Q: The target is the His-Xaa-Ser system protein HxsD from Vibrio: MDVNTSPLSFDAKIYSKDALLKASYDLAKYAVFSISMKGSDLLVSIELSSPSTNYHQLCNEFRTVVNDHELRLTIDQQTRAIKETIISAALSEAGVE

The starting binder is a nanobody, numbered sequentially along its chain: QVQLVETGGGLVQAGGSLRLSCAASGRSISRFNMAWFRQAPGTEREFVALISSGGDTDYADSVKGRFVISRDNDKNMAYLQMNSLKSEDTAIYYCGAMPAVGKEPSRRPEDYDYWGQGTQVTVSS

Predicted starting complex, target first:
Amino acid sequence: MDVNTSPLSFDAKIYSKDALLKASYDLAKYAVFSISMKGSDLLVSIELSSPSTNYHQLCNEFRTVVNDHELRLTIDQQTRAIKETIISAALSEAGVE
Amino acid sequence: QVQLVETGGGLVQAGGSLRLSCAASGRSISRFNMAWFRQAPGTEREFVALISSGGDTDYADSVKGRFVISRDNDKNMAYLQMNSLKSEDTAIYYCGAMPAVGKEPSRRPEDYDYWGQGTQVTVSS
């Protein structure tokens, strides 16, 4: 049975607090999200802002948005590494050879 | 998390027809309520049509019977078929999306989280 105060659990070794915060911000009009840690888990308590919002559907949307933000964080890290490699190569060519 | 791009705008004679397309990327629109709004210079965005994730539709009185909203979740597209166009339909048309989390689709632009850049529709007399 879905309960408005039931927390979601995320393995902290797989999920980042940053992605959870970003997802909480994106969905702030639908619910208040409270993030805490217990052991190796990040817990997210959800309090719906409107009785018309479906708790189960919101939880599914939250998980989807979290995964989207994790993917964006991974791409951002990879893009930064590529930029740093290009800059390093350009500086090497300009200063050596 | 979802990007929307409108196409299909242009110049059309009064009485004519035009079909707008809204292409989504990043996420499937199957979990979204979709809508079209329009904005003429010096006015606020005006509701045109909406379609829920379940396929239920609603229209502004000014377009009812002339415009048809539809969606194709497989192609990740929403459409607005505009028939019997009038000069007062001239505007920039925007596609909007809001998550389908049990809340009814809204006629208010403030309730939509994602927007396209808009496409100009100009109806000449």
């Amino acid at each position: 049975m879905d309960v408005n105060t039931s927390p979601l659990s995320f393995d902290a070794k797989i999920y980042s607090k940053d992605a959870l915060l970003k997802a909480s911000y994106d969905l702030a009009k639908y619910a208040v999200f409270s993030i805490s840690m217990k052991g190796s888990d990040l817990l997210v308590s959800i309090e719906l802002s409107s009785p018309s919002t479906n708790y189960h559907q919101l939880c599914n949307e939250f998980r989807t948005v979290v995964n989207d933000h994790e993917l964006r964080l991974t791409i951002d890290q990879q893009t930064r590494a590529i930029k740093e490699t290009i800059i390093s190569a350009a500086l090497s060519e300009a200063g050596v050879e | 998390q979802v990007q929307l791009v409108e196409t299909g705008g242009g110049l059309v004679q009064a009485g004519g027809s035009l079909r707008l397309s809204c292409a989504a990327s990043g996420r499937s629109i199957s979990r979204f309520n979709m809508a079209w709004f329009r904005q003429a210079p010096g006015t606020e965005r005006e509701f045109v049509a909406l379609i829920s994730s379940g396929g239920d539709t609603d229209y502004a009185d000014s377009v009812k019977g002339r415009f048809v909203i539809s969606r194709d979740n497989d192609k990740n597209m929403a459409y607005l078929q505009m028939n019997s166009l009038k000069s007062e339909d001239t505007a920039i048309y925007y596609c909007g999306a809001m998550p389908a989390v049990g809340k009814e689709p809204s006629r208010r632009p403030e309730d939509y989280d994602y927007w396209g850049q808009g496409t100009q529709v100009t109806v000449s007399s």

Where does it sit?

A: All structures and binding outcomes here are computed predictions, not measurements. The nanobody lies against target helices carrying Lys29, Tyr30, Glu61 and Thr64, beside a loop spanning Pro51 to Asn54. Its CDR1 residues Arg27 and Arg31 form salt bridges with target Glu61. In CDR3, Pro99 and Val101 rest against target Tyr30, and Asp113 pairs with target Lys29.

Q: What does P99I/D111N do to the binder?

A: Predicted affinity falls. In the parent sequence, Pro99 contacts target Tyr30 and Glu61, and the Asp111 backbone hydrogen-bonds to target Lys29. The mutant has no reliable pose, and the two substitutions' effects cannot be separated.

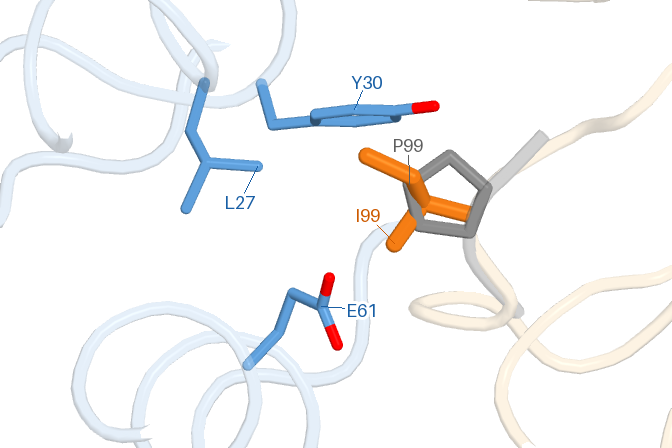
P99I near target Leu27, Tyr30 and Glu61, with the old side chain gray, the new one orange and target residues blue. Throughout, dashed lines are the polar contacts of just the one model drawn; the text goes by what most predictions agree on, which may be fewer bonds.

Q: What about R31N/P99V?

A: It comes out behind in the prediction, with its placement uncertain. Binder Arg31 supplements its salt bridge with hydrogen bonds to target Thr64 and the Asn60 backbone. Short, neutral asparagine probably cannot maintain that network, though Val99 may also contribute.

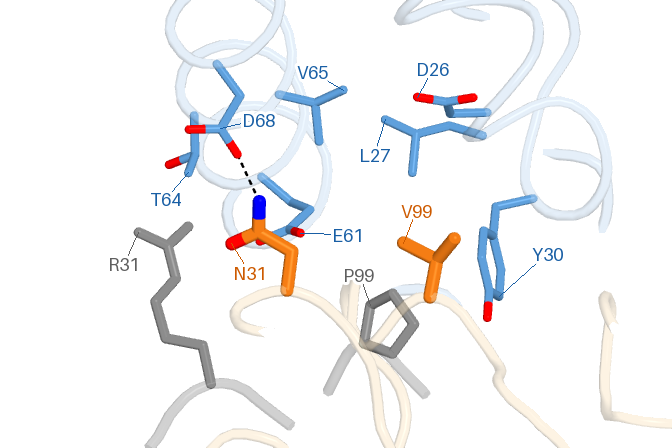
R31N/P99V near target Tyr30, Glu61 and Thr64.

Q: And R31K/P99I?

A: This mutant is computed to be unfavorable and yields no dependable pose. Lysine keeps the charge that complements target Glu61 but lacks arginine's branched array of hydrogen-bond donors. Replacing the binder's rigid proline with a beta-branched residue, as in both earlier mutants, could equally be responsible.

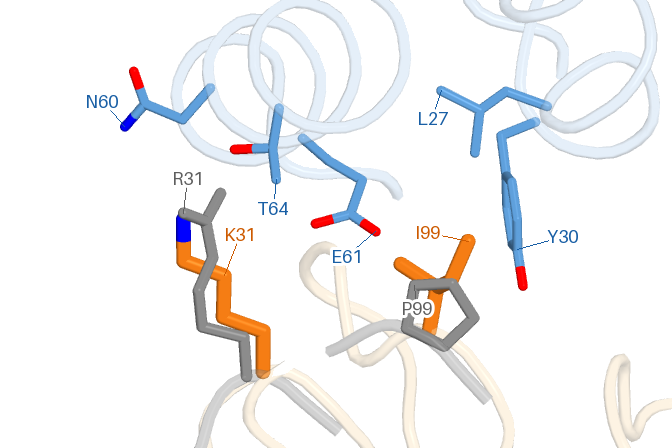
R31K/P99I near target Tyr30, Asn60, Glu61 and Thr64.

Q: How does G102L fare?

A: It is expected to reduce affinity. Binder Gly102 hydrogen-bonds through its backbone to target Gln57. Leucine adds bulk and restricts the backbone, which may not suit this version of CDR3, but there is no trustworthy pose to show why.

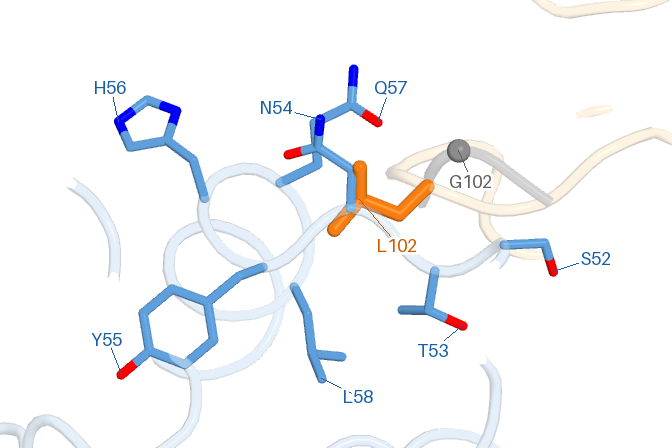
G102L laid onto the parent's pose, near target Thr53, Asn54 and Gln57.

Q: What happens with P99Y/K103I?

A: Predicted affinity rises, and this becomes the parent sequence. Binder Tyr99 keeps proline's contacts with target Tyr30 and Glu61 and also reaches Leu27. Where binder Lys103 only grazes target Ser52, Ile103 makes a backbone-to-backbone hydrogen bond with it. Binder Arg27 also gains a salt bridge with target Asp68. Broader nonpolar packing and a better seated loop could both help.

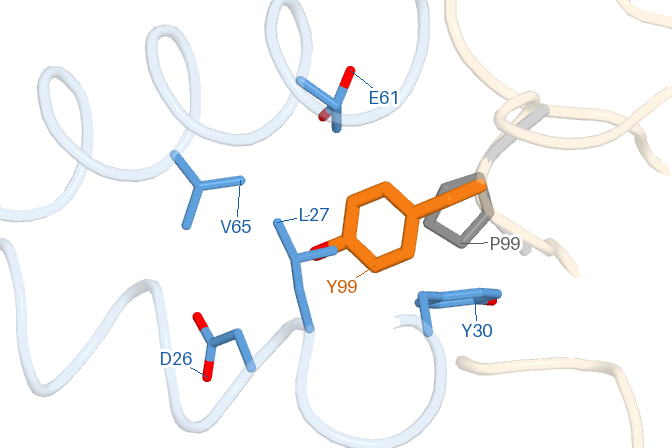
P99Y near target Leu27, Tyr30 and Glu61.

Q: From there, what does G102L/I103K do?

A: It comes out far behind in the prediction, without a credible pose. The parent's Gly102 only brushes the target loop, while Ile103 bonds to target Ser52. Either the added bulk or the restored charge might unsettle that arrangement.

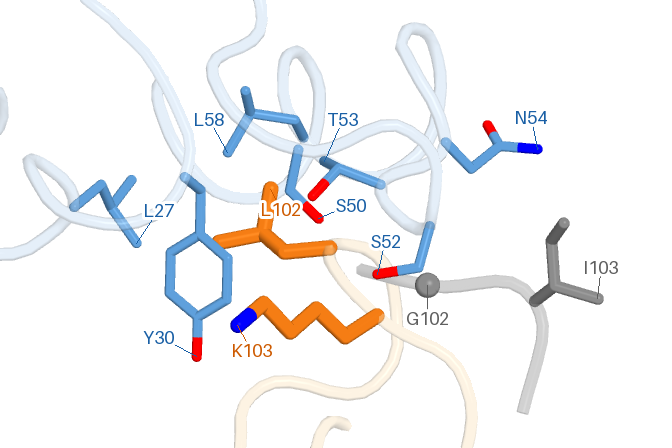
G102L/I103K laid onto the parent's pose, near target Tyr30, Ser52 and Thr53.

Q: And Y99N?

A: Predicted affinity falls sharply, and the binder cannot be placed reliably. Small, polar asparagine probably cannot cover target Leu27 and Tyr30 as the aromatic ring does. This single substitution ties the loss to position 99.

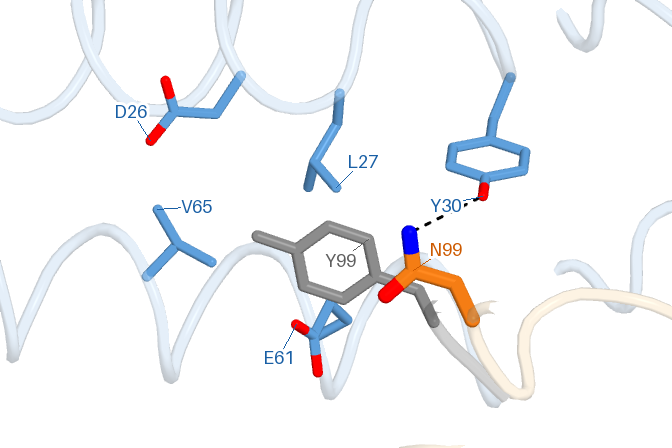
Y99N near target Leu27, Tyr30 and Glu61.

Q: What about G102L alone in this parent sequence?

A: It is computed to be favorable and is carried forward. Binder Leu102 turns glycine's glancing contacts into packing against target Tyr30 and Thr53, and binder Ile103 gains contact with target Asn54. Context evidently matters: both earlier Leu102 mutants carry Lys103, and G102L/I103K differs from this one only there, which points to the lysine as its liability.

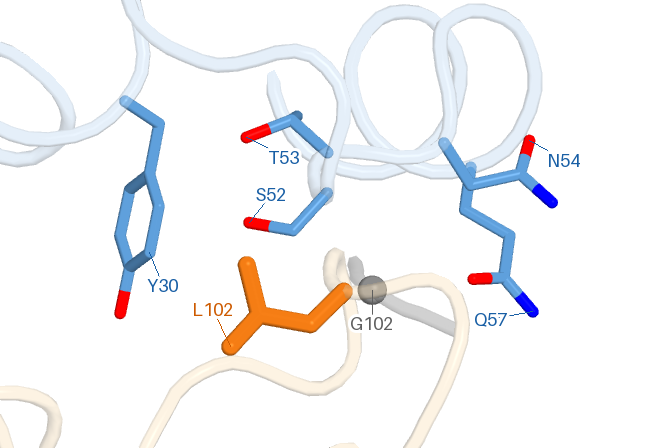
G102L near target Tyr30, Thr53 and Asn54.

Q: How does G54D/I103K compare?

A: It is expected to reduce affinity greatly, and no clear pose emerges. Binder Gly54, in CDR2, has no stable target contact, whereas Ile103 lies against target Ser52 and Asn54. Lysine again seems the likelier cause, though the aspartate may add to the loss.

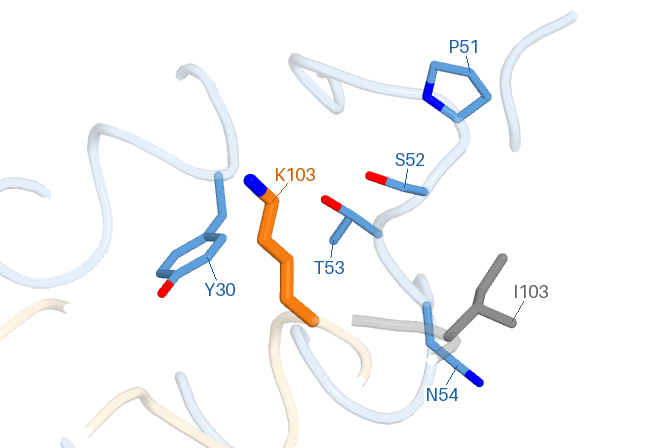
I103K laid onto the parent's pose, near target Ser52, Thr53 and Asn54.

Q: What does A100F/I103V do?

A: The mutant comes out behind in the prediction. Binder Phe100 presses against target Gln57, which alanine hardly reaches, and Val103 keeps isoleucine's contacts. These local contacts do not explain the loss, although binder Arg27 now sits near target Arg72, where like charges may repel.

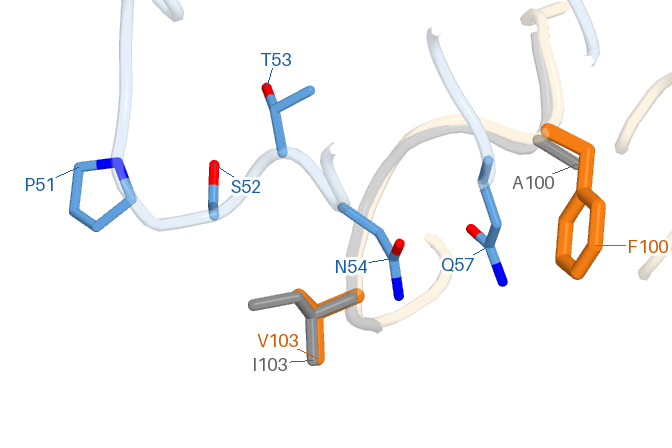
A100F/I103V near target Ser52, Asn54 and Gln57.

Q: And A100L/L102I?

A: Predicted affinity falls steeply, leaving no reliable pose. Isoleucine branches closer to the backbone than leucine and may fit poorly against target Tyr30 and Thr53. Alternatively, extra bulk at binder position 100, beside target Gln57, may displace CDR3.

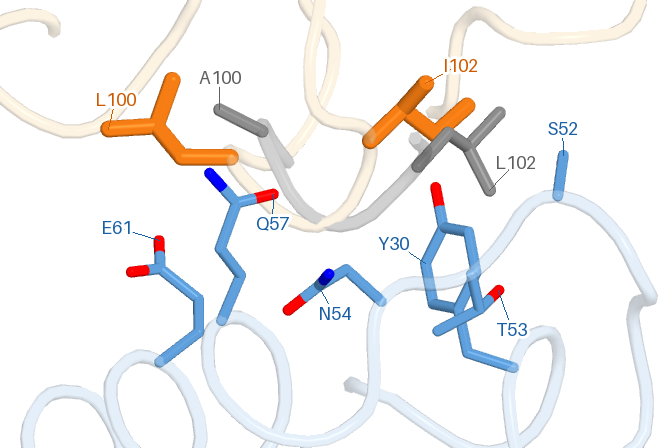
A100L/L102I near target Tyr30, Thr53 and Gln57.

Q: What about V101I/D113F?

A: It is computed to be strongly unfavorable, with its placement unresolved. Phenylalanine cannot supply binder Asp113's salt bridge to target Lys29 or its hydrogen bond to Tyr30. Binder Val101 nestles among target Tyr30, Leu58 and Glu61, where even one more carbon might crowd the fit.

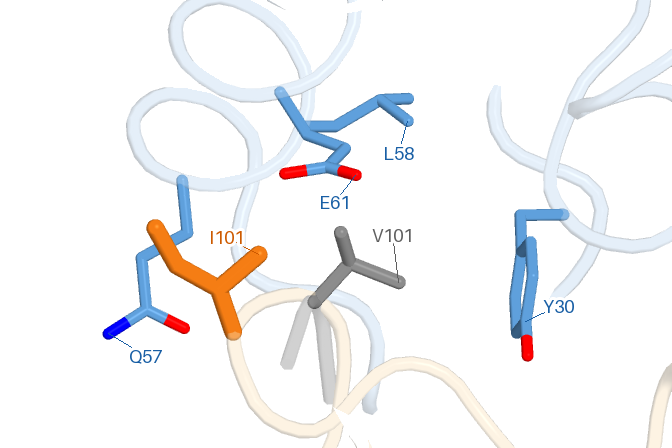
V101I near target Tyr30, Leu58 and Glu61.

Q: How does R31H/V101Q fare?

A: This pair is expected to reduce affinity. Binder His31 loses arginine's hold on target Glu61 and Thr64, and Gln101 lies against target Gln57 instead of valine's partners. CDR3 appears to slip: Leu102 takes over Val101's backbone bond to target Asn54 and leaves Thr53, while binder Ile103 loses target Ser52.

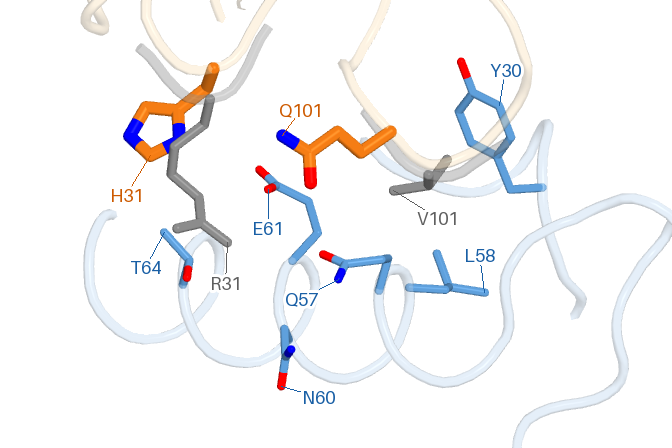
R31H/V101Q near target Gln57, Leu58, Glu61 and Thr64.

Q: What happens with M98A/Y112H?

A: It comes out ahead in the prediction and becomes the parent sequence. Binder Met98 only skims target Tyr30, and Ala98 makes no consistent contact. Binder His112 keeps tyrosine's backbone hydrogen bond to target Lys29. The contacts do not explain the gain, and neither substitution can be credited alone.

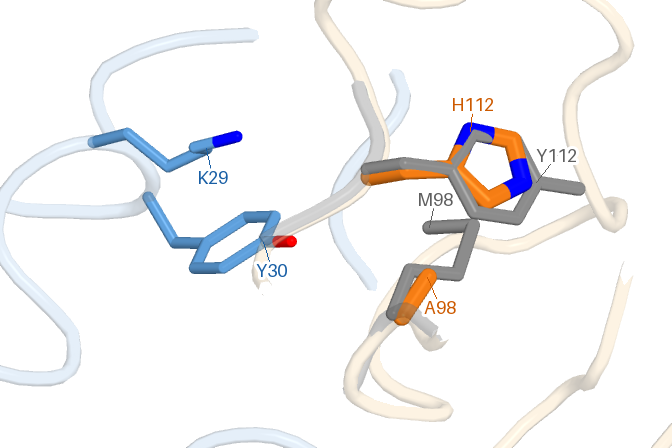
M98A/Y112H near target Lys29 and Tyr30.

Q: And R27D/A100H?

A: Predicted affinity falls. Binder Asp27 gives up arginine's salt bridge with target Glu61 and puts a negative charge beside target Asp68. Hydrogen bonds from binder Gly26 to target Arg72 and binder Arg31 to target Thr64 also disappear. These costs seem to outweigh His100's new hydrogen bond to target Gln57 and Arg31's new salt bridge with target Asp68.

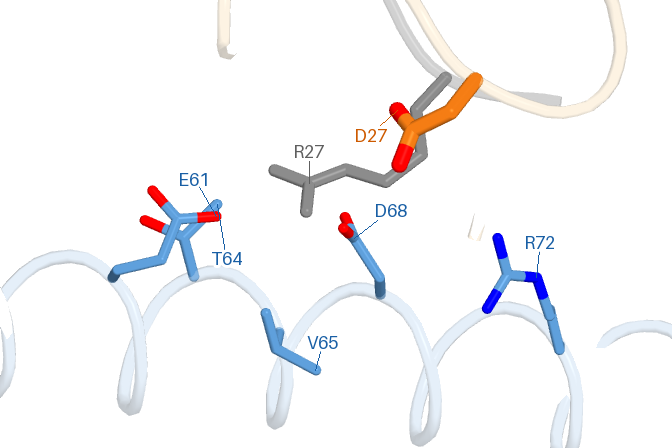
R27D near target Glu61, Asp68 and Arg72.

Q: What does R31K/V101W do?

A: It comes out far behind in the prediction, with no convincing pose. Tryptophan is probably too large for valine's place between target Tyr30 and Leu58, and lysine may not reproduce arginine's bonds to target Glu61 and Thr64. Their separate effects are unknown.

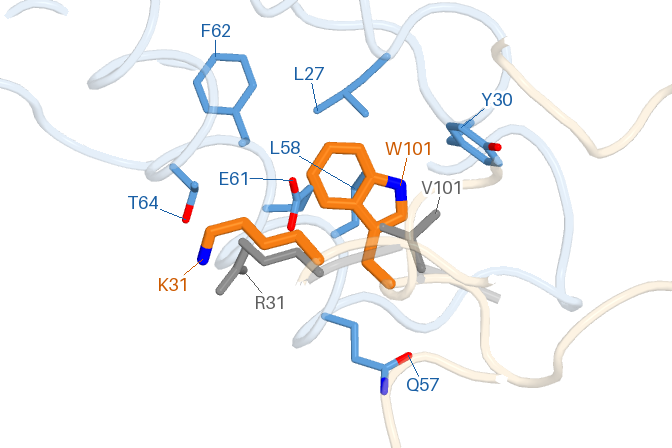
R31K/V101W laid onto the parent's pose, near target Tyr30, Leu58, Glu61 and Thr64.

Q: Which design is best overall?

A: The one carrying M98A/P99Y/G102L/K103I/Y112H: QVQLVETGGGLVQAGGSLRLSCAASGRSISRFNMAWFRQAPGTEREFVALISSGGDTDYADSVKGRFVISRDNDKNMAYLQMNSLKSEDTAIYYCGAAYAVLIEPSRRPEDHDYWGQGTQVTVSS

Its predicted affinity is far above the starting design's, and its modeled interface is moderately confident.

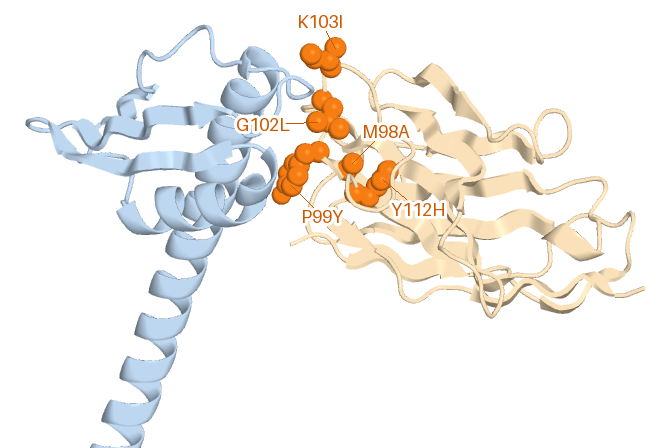
The final complex, with the target pale blue, the binder pale orange and side chains that differ from the start as orange spheres.

Q: What does this target want from a binder?

A: The predictions favor a largely nonpolar CDR3 stretch around target Tyr30 and the nearby loop: an aromatic Tyr99, a compact Val101, and Leu102 together with Ile103, with backbone hydrogen bonds to target Ser52 and Asn54. Complementary charges flank it, with binder Arg27 and Arg31 facing target Glu61, and binder Asp113 facing target Lys29.

They disfavor asparagine at binder position 99 and lysine at 103 beside Leu102. Mutants that replace either CDR1 arginine, Val101 or Asp113, or enlarge Ala100, also come out behind in the prediction, but those substitutions always come paired with another, so each is a more tentative thing to avoid.